# Tuning a nanobody against a DUF4440 protein

The target was a DUF4440 domain-containing protein from Desulfovibrionaceae.

Target sequence: MIDQDNAGKELRDKIEMYRESIIHADKPELAEQVWDTAPETSFIHPRGHERGWEAIRDNFYTKTMANTFSRRELRLTGEPIIHLYGDAAVAEFDWEFTATRRADNGERHTSGRESQIYVRRPGRGWRLVHVHYSGPAATA

Starting nanobody, numbered sequentially along the chain: QVQLQESGGGLVQPGGSLRLSCAASGDVSSILIMGWYRQSPGKQRELVATINSYGYPSHVYSVKGRFTISRENAKNAWYLQMNSLKPEDTGVYYCHALTRSFKSSWGQGTQVTVSS

A model of the two together, with the target as the first chain:
Amino acid sequence: MIDQDNAGKELRDKIEMYRESIIHADKPELAEQVWDTAPETSFIHPRGHERGWEAIRDNFYTKTMANTFSRRELRLTGEPIIHLYGDAAVAEFDWEFTATRRADNGERHTSGRESQIYVRRPGRGWRLVHVHYSGPAATA
Amino acid sequence: QVQLQESGGGLVQPGGSLRLSCAASGDVSSILIMGWYRQSPGKQRELVATINSYGYPSHVYSVKGRFTISRENAKNAWYLQMNSLKPEDTGVYYCHALTRSFKSSWGQGTQVTVSS
């Protein structure tokens, strides 16, 4: 029904633009093209739960990323796993984040795991509607 | 290099409409995302709408349903249709190009004034 090859490629391109949006958090156009900029969009991360695009933009992209770090790198550790459910999709991947703090020029290194939900919007393509990320899996 | 020129600003009553145009020249094939920003007096420049190289738009919530970004590939032109204008939409509107190397090019701006 939906062309799986085209949707998979578009979703991998969106995940890459998501990565770039964090690296270039001072360039809001990238995030605006990745996320569904709606009040229903949400983002759960270890420091909070952003409800709505404006909270994601202000609390995550501006405050946590652009204002805190002078340099950011985000690397996916392996290929994303993508599952399609009609006009919705789930993407799952692990990541590594490195950054330089503005306050002390110190280095920050973290890693984690992430799930993303995309919805295909008529005339707008696939848009990110939810992210939940956490640190790495606990060891026994 | 990308050069951008805006036009179409002006004075309009609340509830009115304007259409802004942006013509691009130079290395237009390098453009990843076109956008419109606006700046009210005494405030920071804020993003209003974007459109990517595939023609997929995005609009900030405050203008969703009222403003529409579009492109005309044959003319290397981008537009911002602004309907149901409010006094808070008053400001200088800038066309912006983000290139594939993540560099910014800006137009000179066009004034939009919505009188109450």
């Amino acid at each position: 029904m939906i062309d799986q090859d085209n949707a998979g490629k578009e979703l991998r391109d969106k995940i890459e633009m998501y990565r770039e949006s964090i690296i270039h958090a001072d360039k809001p156009e990238l995030a605006e093209q990745v996320w569904d900029t709606a009040p229903e969009t949400s983002f759960i991360h270890p420091r909070g739960h952003e409800r709505g695009w404006e909270a994601i933009r202000d609390n995550f992209y501006t405050k946590t990323m652009a204002n805190t770090f002078s340099r950011r790198e985000l690397r996916l550790t392996g290929e994303p796993i993508i599952h399609l459910y009609g006009d919705a999709a789930v993407a799952e991947f692990d990541w590594e984040f490195t950054a330089t703090r503005r306050a002390d020029n110190g280095e920050r290194h973290t890693s984690g795991r992430e799930s993303q939900i995309y919805v295909r919007r008529p005339g707008r393509g696939w848009r990110l509607v939810h992210v939940h990320y956490s640190g790495p899996a606990a060891t026994a | 290099q990308v050069q951008l020129q805006e036009s179409g600003g002006g004075l309009v009553q609340p509830g009115g409409s304007l259409r802004l145009s942006c013509a691009a020249s130079g290395d237009v094939s390098s453009i990843l995302i076109m956008g419109w920003y606006r700046q009210s007096p005494g405030k920071q420049r804020e993003l209003v709408a974007t459109i990517n190289s595939y023609g997929y738009p995005s609009h900030v919530y405050s203008v969703k349903g009222r403003f529409t970004i579009s492109r005309e590939n044959a003319k290397n032109a981008w537009y911002l249709q602004m309907n149901s204008l409010k006094p808070e939409d008053t400001g200088v509107y800038y066309c912006h190009a983000l290139t594939r190397s993540f560099k910014s090019s800006w137009g000179q701006g066009t004034q939009v004034t919505v009188s109450s």

All structures and binding outcomes here were predicted by a model, and none was measured.

## The CDR loops around target Leu30 and Gln33

I33H+P57W sent computed binding far down from the starting design, which remained the baseline. Binder Ile33 in CDR1 had rested against target Glu29, Leu30 and Gln33, while the backbone of Pro57 in CDR2 hydrogen-bonded to target Arg127. The variant could not be placed reliably, and neither swap could be blamed alone.

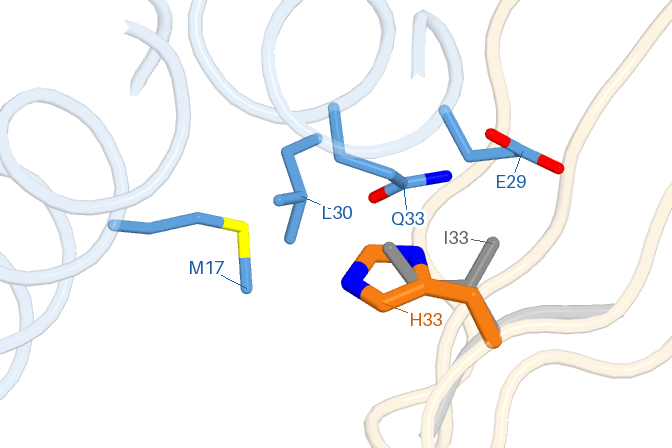
I33H overlaid on the baseline pose, with the old side chain gray, the new one orange and target Met17, Glu29, Leu30 and Gln33 blue. In every panel, a dashed line is a polar contact in that particular model; only those that persist from model to model count as bonds in the text.

With I33Y+F102D, predicted affinity was much lower. Binder Phe102 in CDR3 had lain against target Glu20, His24 and Leu30, so both swaps replaced nonpolar neighbors of that leucine. No dependable binding mode emerged.

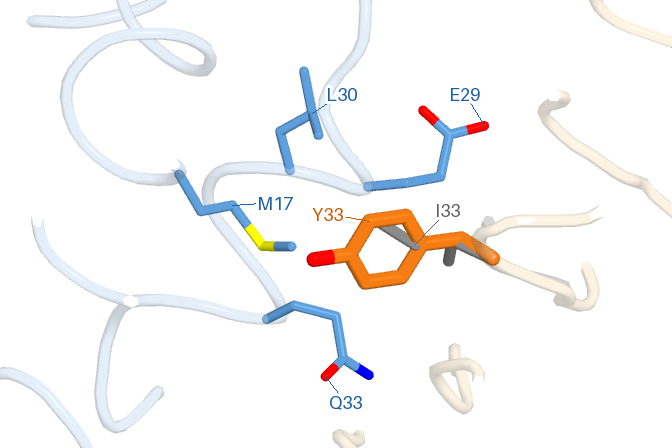
I33Y overlaid on the baseline pose, near target Met17, Glu29, Leu30 and Gln33.

N52S+P57A was predicted to impair binding severely. Binder Asn52 in CDR2 had touched and hydrogen-bonded to target Gln33. A shorter serine might not reach as far, but the modelled complex was too uncertain to tell.

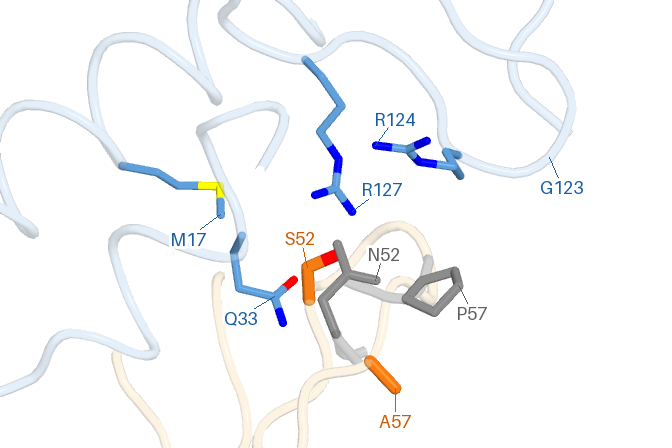
N52S+P57A, with target Met17, Gln33, Gly123, Arg124 and Arg127.

## CDR2 beside target Glu32 and Gln33

The S58H variant was predicted to bind more weakly. Binder Ser58 had hydrogen-bonded to the backbone of target Glu32. Histidine still bonded to that residue and also leaned on target Thr37, so the small hydroxyl's fit to the backbone may have mattered more than extra contact.

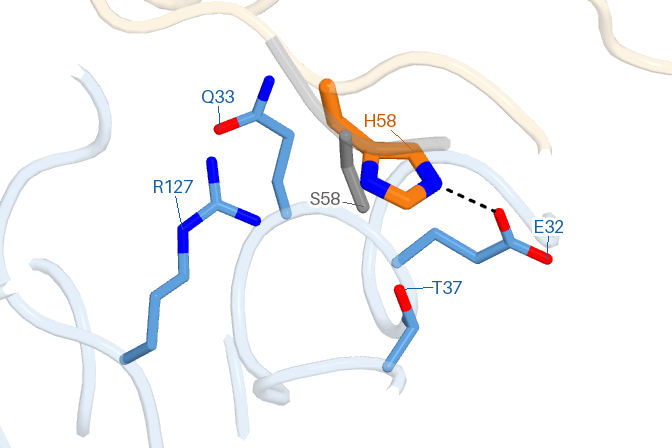
S58H, with target Glu32, Gln33, Thr37 and Arg127.

Computed binding went up with N52D, and this variant became the baseline. Binder Asp52 stayed against target Gln33 but lost the hydrogen bond that asparagine had made. These contacts did not explain the gain.

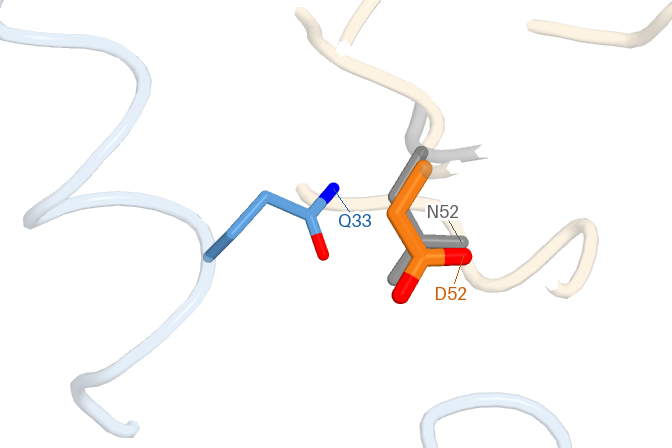
N52D beside target Gln33.

## CDR3 and CDR1 near target Lys27 and Leu30

S104D was predicted to be tolerated, with binding about unchanged, and was not kept. Binder Ser104 in CDR3 had only grazed target Lys27. Aspartate formed a salt bridge with that lysine but also approached the negative target Glu29, so attraction and repulsion may have cancelled.

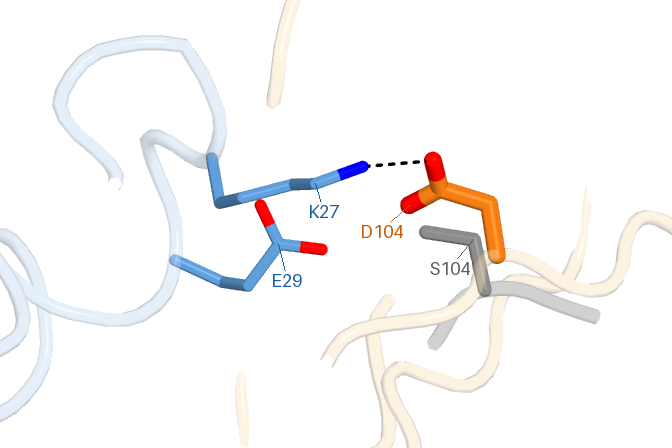
S104D, with target Lys27 and Glu29.

L98W was predicted to be highly damaging. Binder Leu98 in CDR3 had nestled against target Lys27, Glu29 and Leu30. Tryptophan kept these partners, reached target His24 and hydrogen-bonded to the glutamate. However, binder Ile33 lost target Glu29, and binder Phe102 lost target His24. Although CDR2 picked up target Lys9, Asp13 and Lys14, the large ring probably disturbed the central fit.

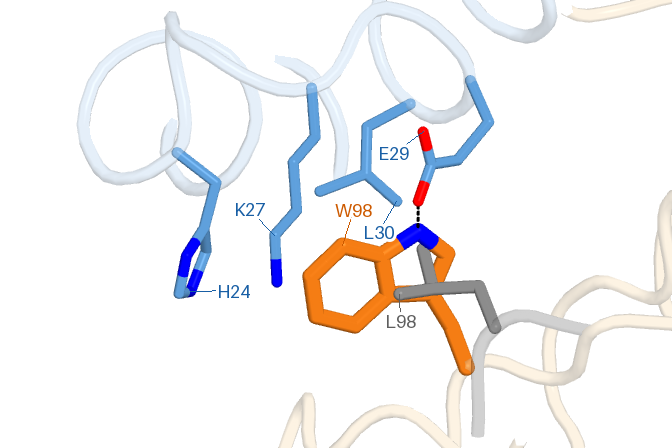
L98W, with target His24, Lys27, Glu29 and Leu30.

Predicted affinity was also far lower with L98F. The leucine's contacts gave way to a complex too uncertain to interpret. Taken with the tryptophan result, this suggested a space better shaped for a branched aliphatic side chain than a rigid ring.

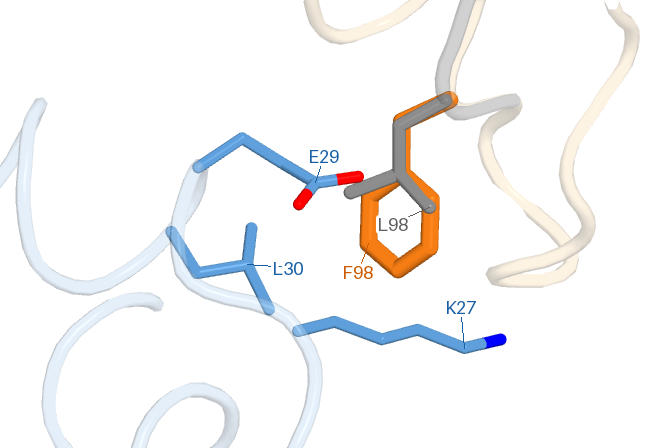
L98F, with target Lys27, Glu29 and Leu30.

For I33T+F102Y, computed binding dropped steeply. Binder Ile33 had touched target Met17, Glu29, Leu30 and Gln33 in this baseline, and the smaller threonine kept only the glutamine. Binder Tyr102 traded target His24 for Met17. The whole nanobody shifted, and its framework Tyr37 moved its hydrogen bond from target Glu29 to Glu32. Either swap could have caused the slip.

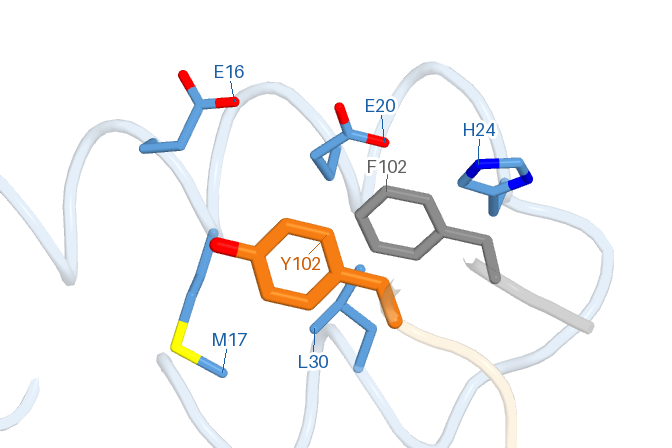
F102Y, with target Glu16, Met17, Glu20, His24 and Leu30.

## The flanks at target Arg124 and His24

The Y56I+F102A variant was predicted to bind far more weakly. Binder Tyr56 in CDR2 had lain along target Gly123, Arg124 and Gly125, with a backbone hydrogen bond to target Gln33. Removing its ring along with that of binder Phe102 stripped aromatic surface from both flanks, and no trustworthy pose remained.

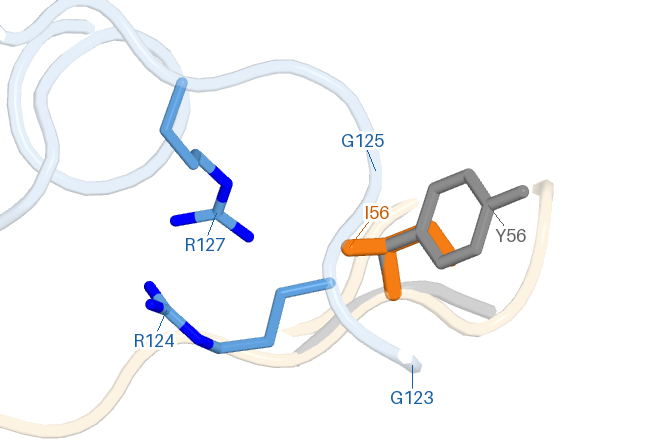
Y56I overlaid on the baseline pose, near target Gly123, Arg124, Gly125 and Arg127.

On its own, P57A lowered predicted affinity. The backbone hydrogen bond to target Arg127 survived, but binder Tyr56 lost touch with target Gly123, and binder Lys64 came near the similarly positive target Arg124. Alanine may have been too small to keep this stretch of CDR2 seated.

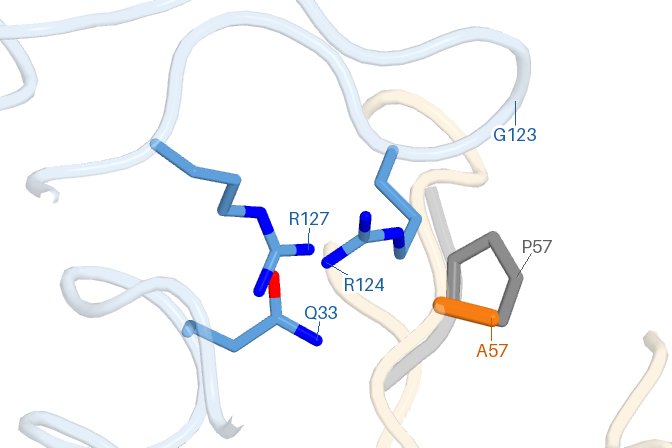
P57A, with target Gln33, Gly123, Arg124 and Arg127.

F102D alone was predicted to impair binding greatly. The variant had no reliable placement, so its new contacts were unknown. Plausibly, aspartate both uncovered target Leu30 and put a negative charge beside target Glu20, where the phenyl ring had been.

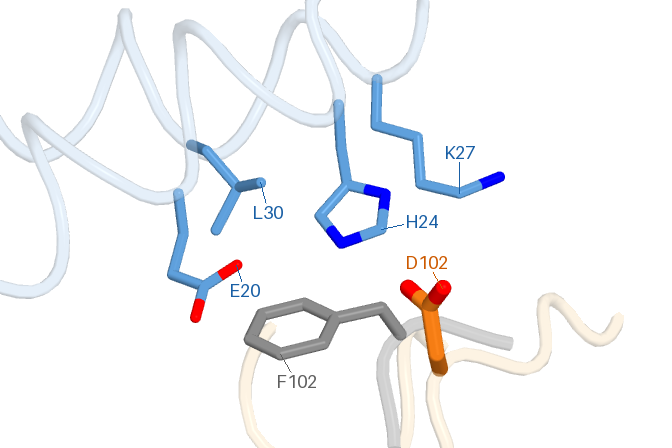
F102D overlaid on the baseline pose, near target Glu20, His24, Lys27 and Leu30.

Computed binding went far down with F102W as well. Tryptophan met target Glu20, His24 and Leu30 just as phenylalanine had, while binder Leu47 in the framework lost contact with target Glu29. So small a difference hardly explained the drop, but being aromatic was evidently not enough here.

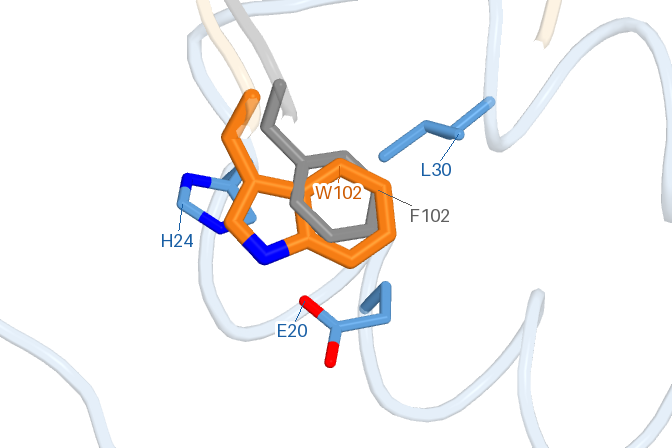
F102W, with target Glu20, His24 and Leu30.

## Target Glu29 and the surrounding surface

H96K was predicted to improve binding and joined N52D in the baseline. Binder His96 in CDR3 had hydrogen-bonded to target Glu29, whereas lysine lay against it and formed a salt bridge. The same glutamate gained packing from binder Tyr37 and lost it from binder Leu98. A flexible, positive side chain probably suited the carboxylate better than a mostly neutral histidine.

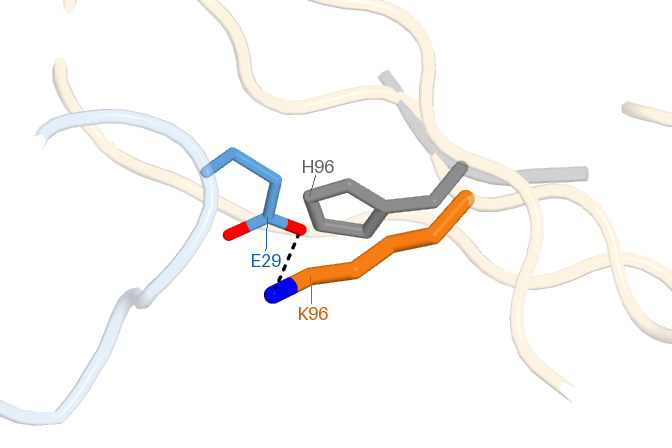
H96K beside target Glu29.

With I33M, the nanobody was predicted to bind much more weakly. Methionine kept target Glu29 and Gln33 and reached Met17, but gave up the isoleucine's contact with target Leu30. Binder Tyr37 also stopped packing against target Glu29. The compact, branched shape of isoleucine seemed to matter beyond its nonpolar character.

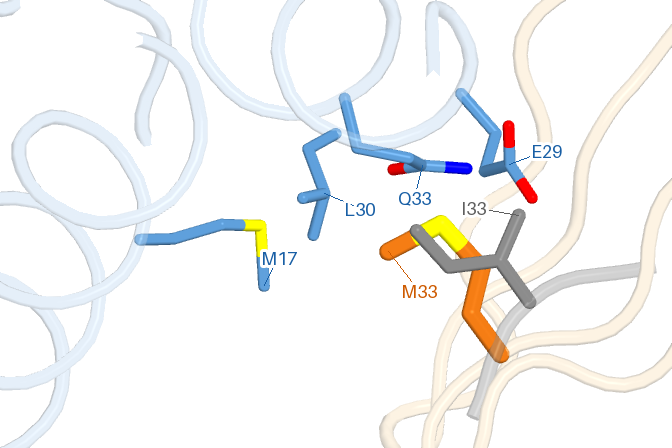
I33M, with target Met17, Glu29, Leu30 and Gln33.

L32Y+P57Y gave higher predicted affinity, and both swaps entered the baseline. In CDR1, binder Leu32 had scarcely reached target Leu30, whereas tyrosine covered target Met17, Glu20 and Leu30 and hydrogen-bonded to the glutamate.

In CDR2, binder Tyr57 preserved the proline's contact with target Arg124 and its backbone bond to target Arg127. It also took over from binder Tyr56 against target Gly123, adding a hydrogen bond between the two backbones. Both rings appeared to use available surface, but their contributions could not be separated.

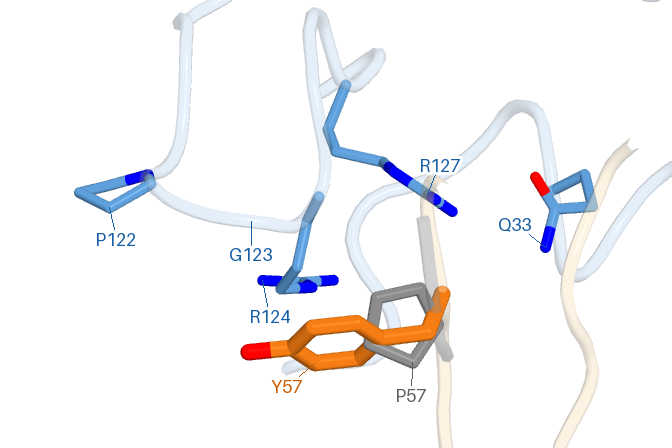
P57Y, with target Gln33, Pro122, Gly123, Arg124 and Arg127.

The reversion K96H was predicted to be severely damaging. It removed the binder's salt bridge to target Glu29, and the nanobody could no longer be positioned with confidence. This supported a role for the charge, although the contacts did not show why histidine had sufficed for a pose in earlier baselines.

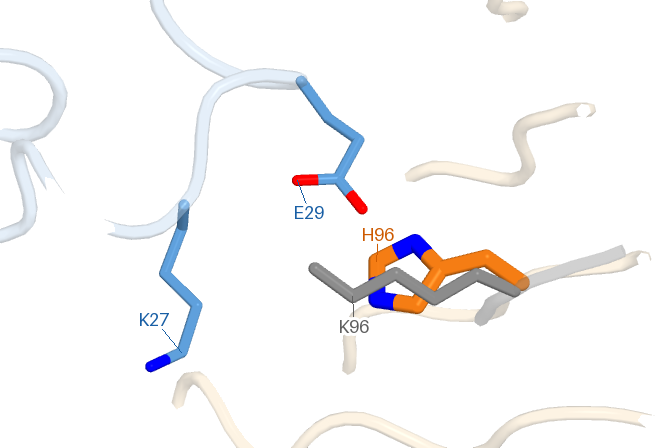
K96H overlaid on the baseline pose, near target Lys27 and Glu29.

## The whole interface

The best design carried L32Y+N52D+P57Y+H96K. It was predicted to bind far more tightly than the starting nanobody, with a confidently modelled interface.

Final sequence: QVQLQESGGGLVQPGGSLRLSCAASGDVSSIYIMGWYRQSPGKQRELVATIDSYGYYSHVYSVKGRFTISRENAKNAWYLQMNSLKPEDTGVYYCKALTRSFKSSWGQGTQVTVSS

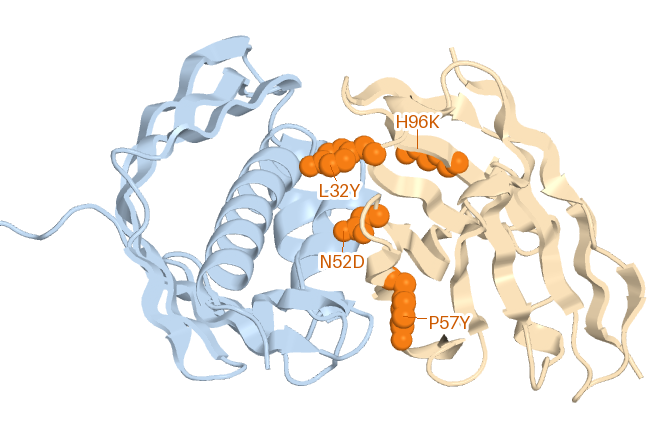
The final complex, with the target pale blue, the binder pale orange and the side chains of L32Y+N52D+P57Y+H96K as orange spheres.

At the center of the site, the predictions favored a positive partner for target Glu29, supplied by binder Lys96 and backed by a hydrogen bond from binder Tyr37. Around target Leu30 they favored closely fitting nonpolar groups: the binder's branched Ile33 and Leu98 and the plain ring of Phe102. Binder Leu47 and Thr50 also lined this region but were never varied.

Toward the edges, the predictions favored tyrosines at binder positions 32 and 57, tested only as a pair, with the first facing target Glu20 and the second joining binder Tyr56 along target Arg124. They also preferred a small serine at binder position 58 and, for unclear reasons, aspartate at 52.

They disfavored rings at binder position 98, a negative charge or larger ring at 102, methionine at 33, alanine at 57 and histidine at 58. Added contacts alone did not ensure higher predicted affinity, and the favored designs all kept the binder's Ile33, Leu98 and Phe102 against target Leu30.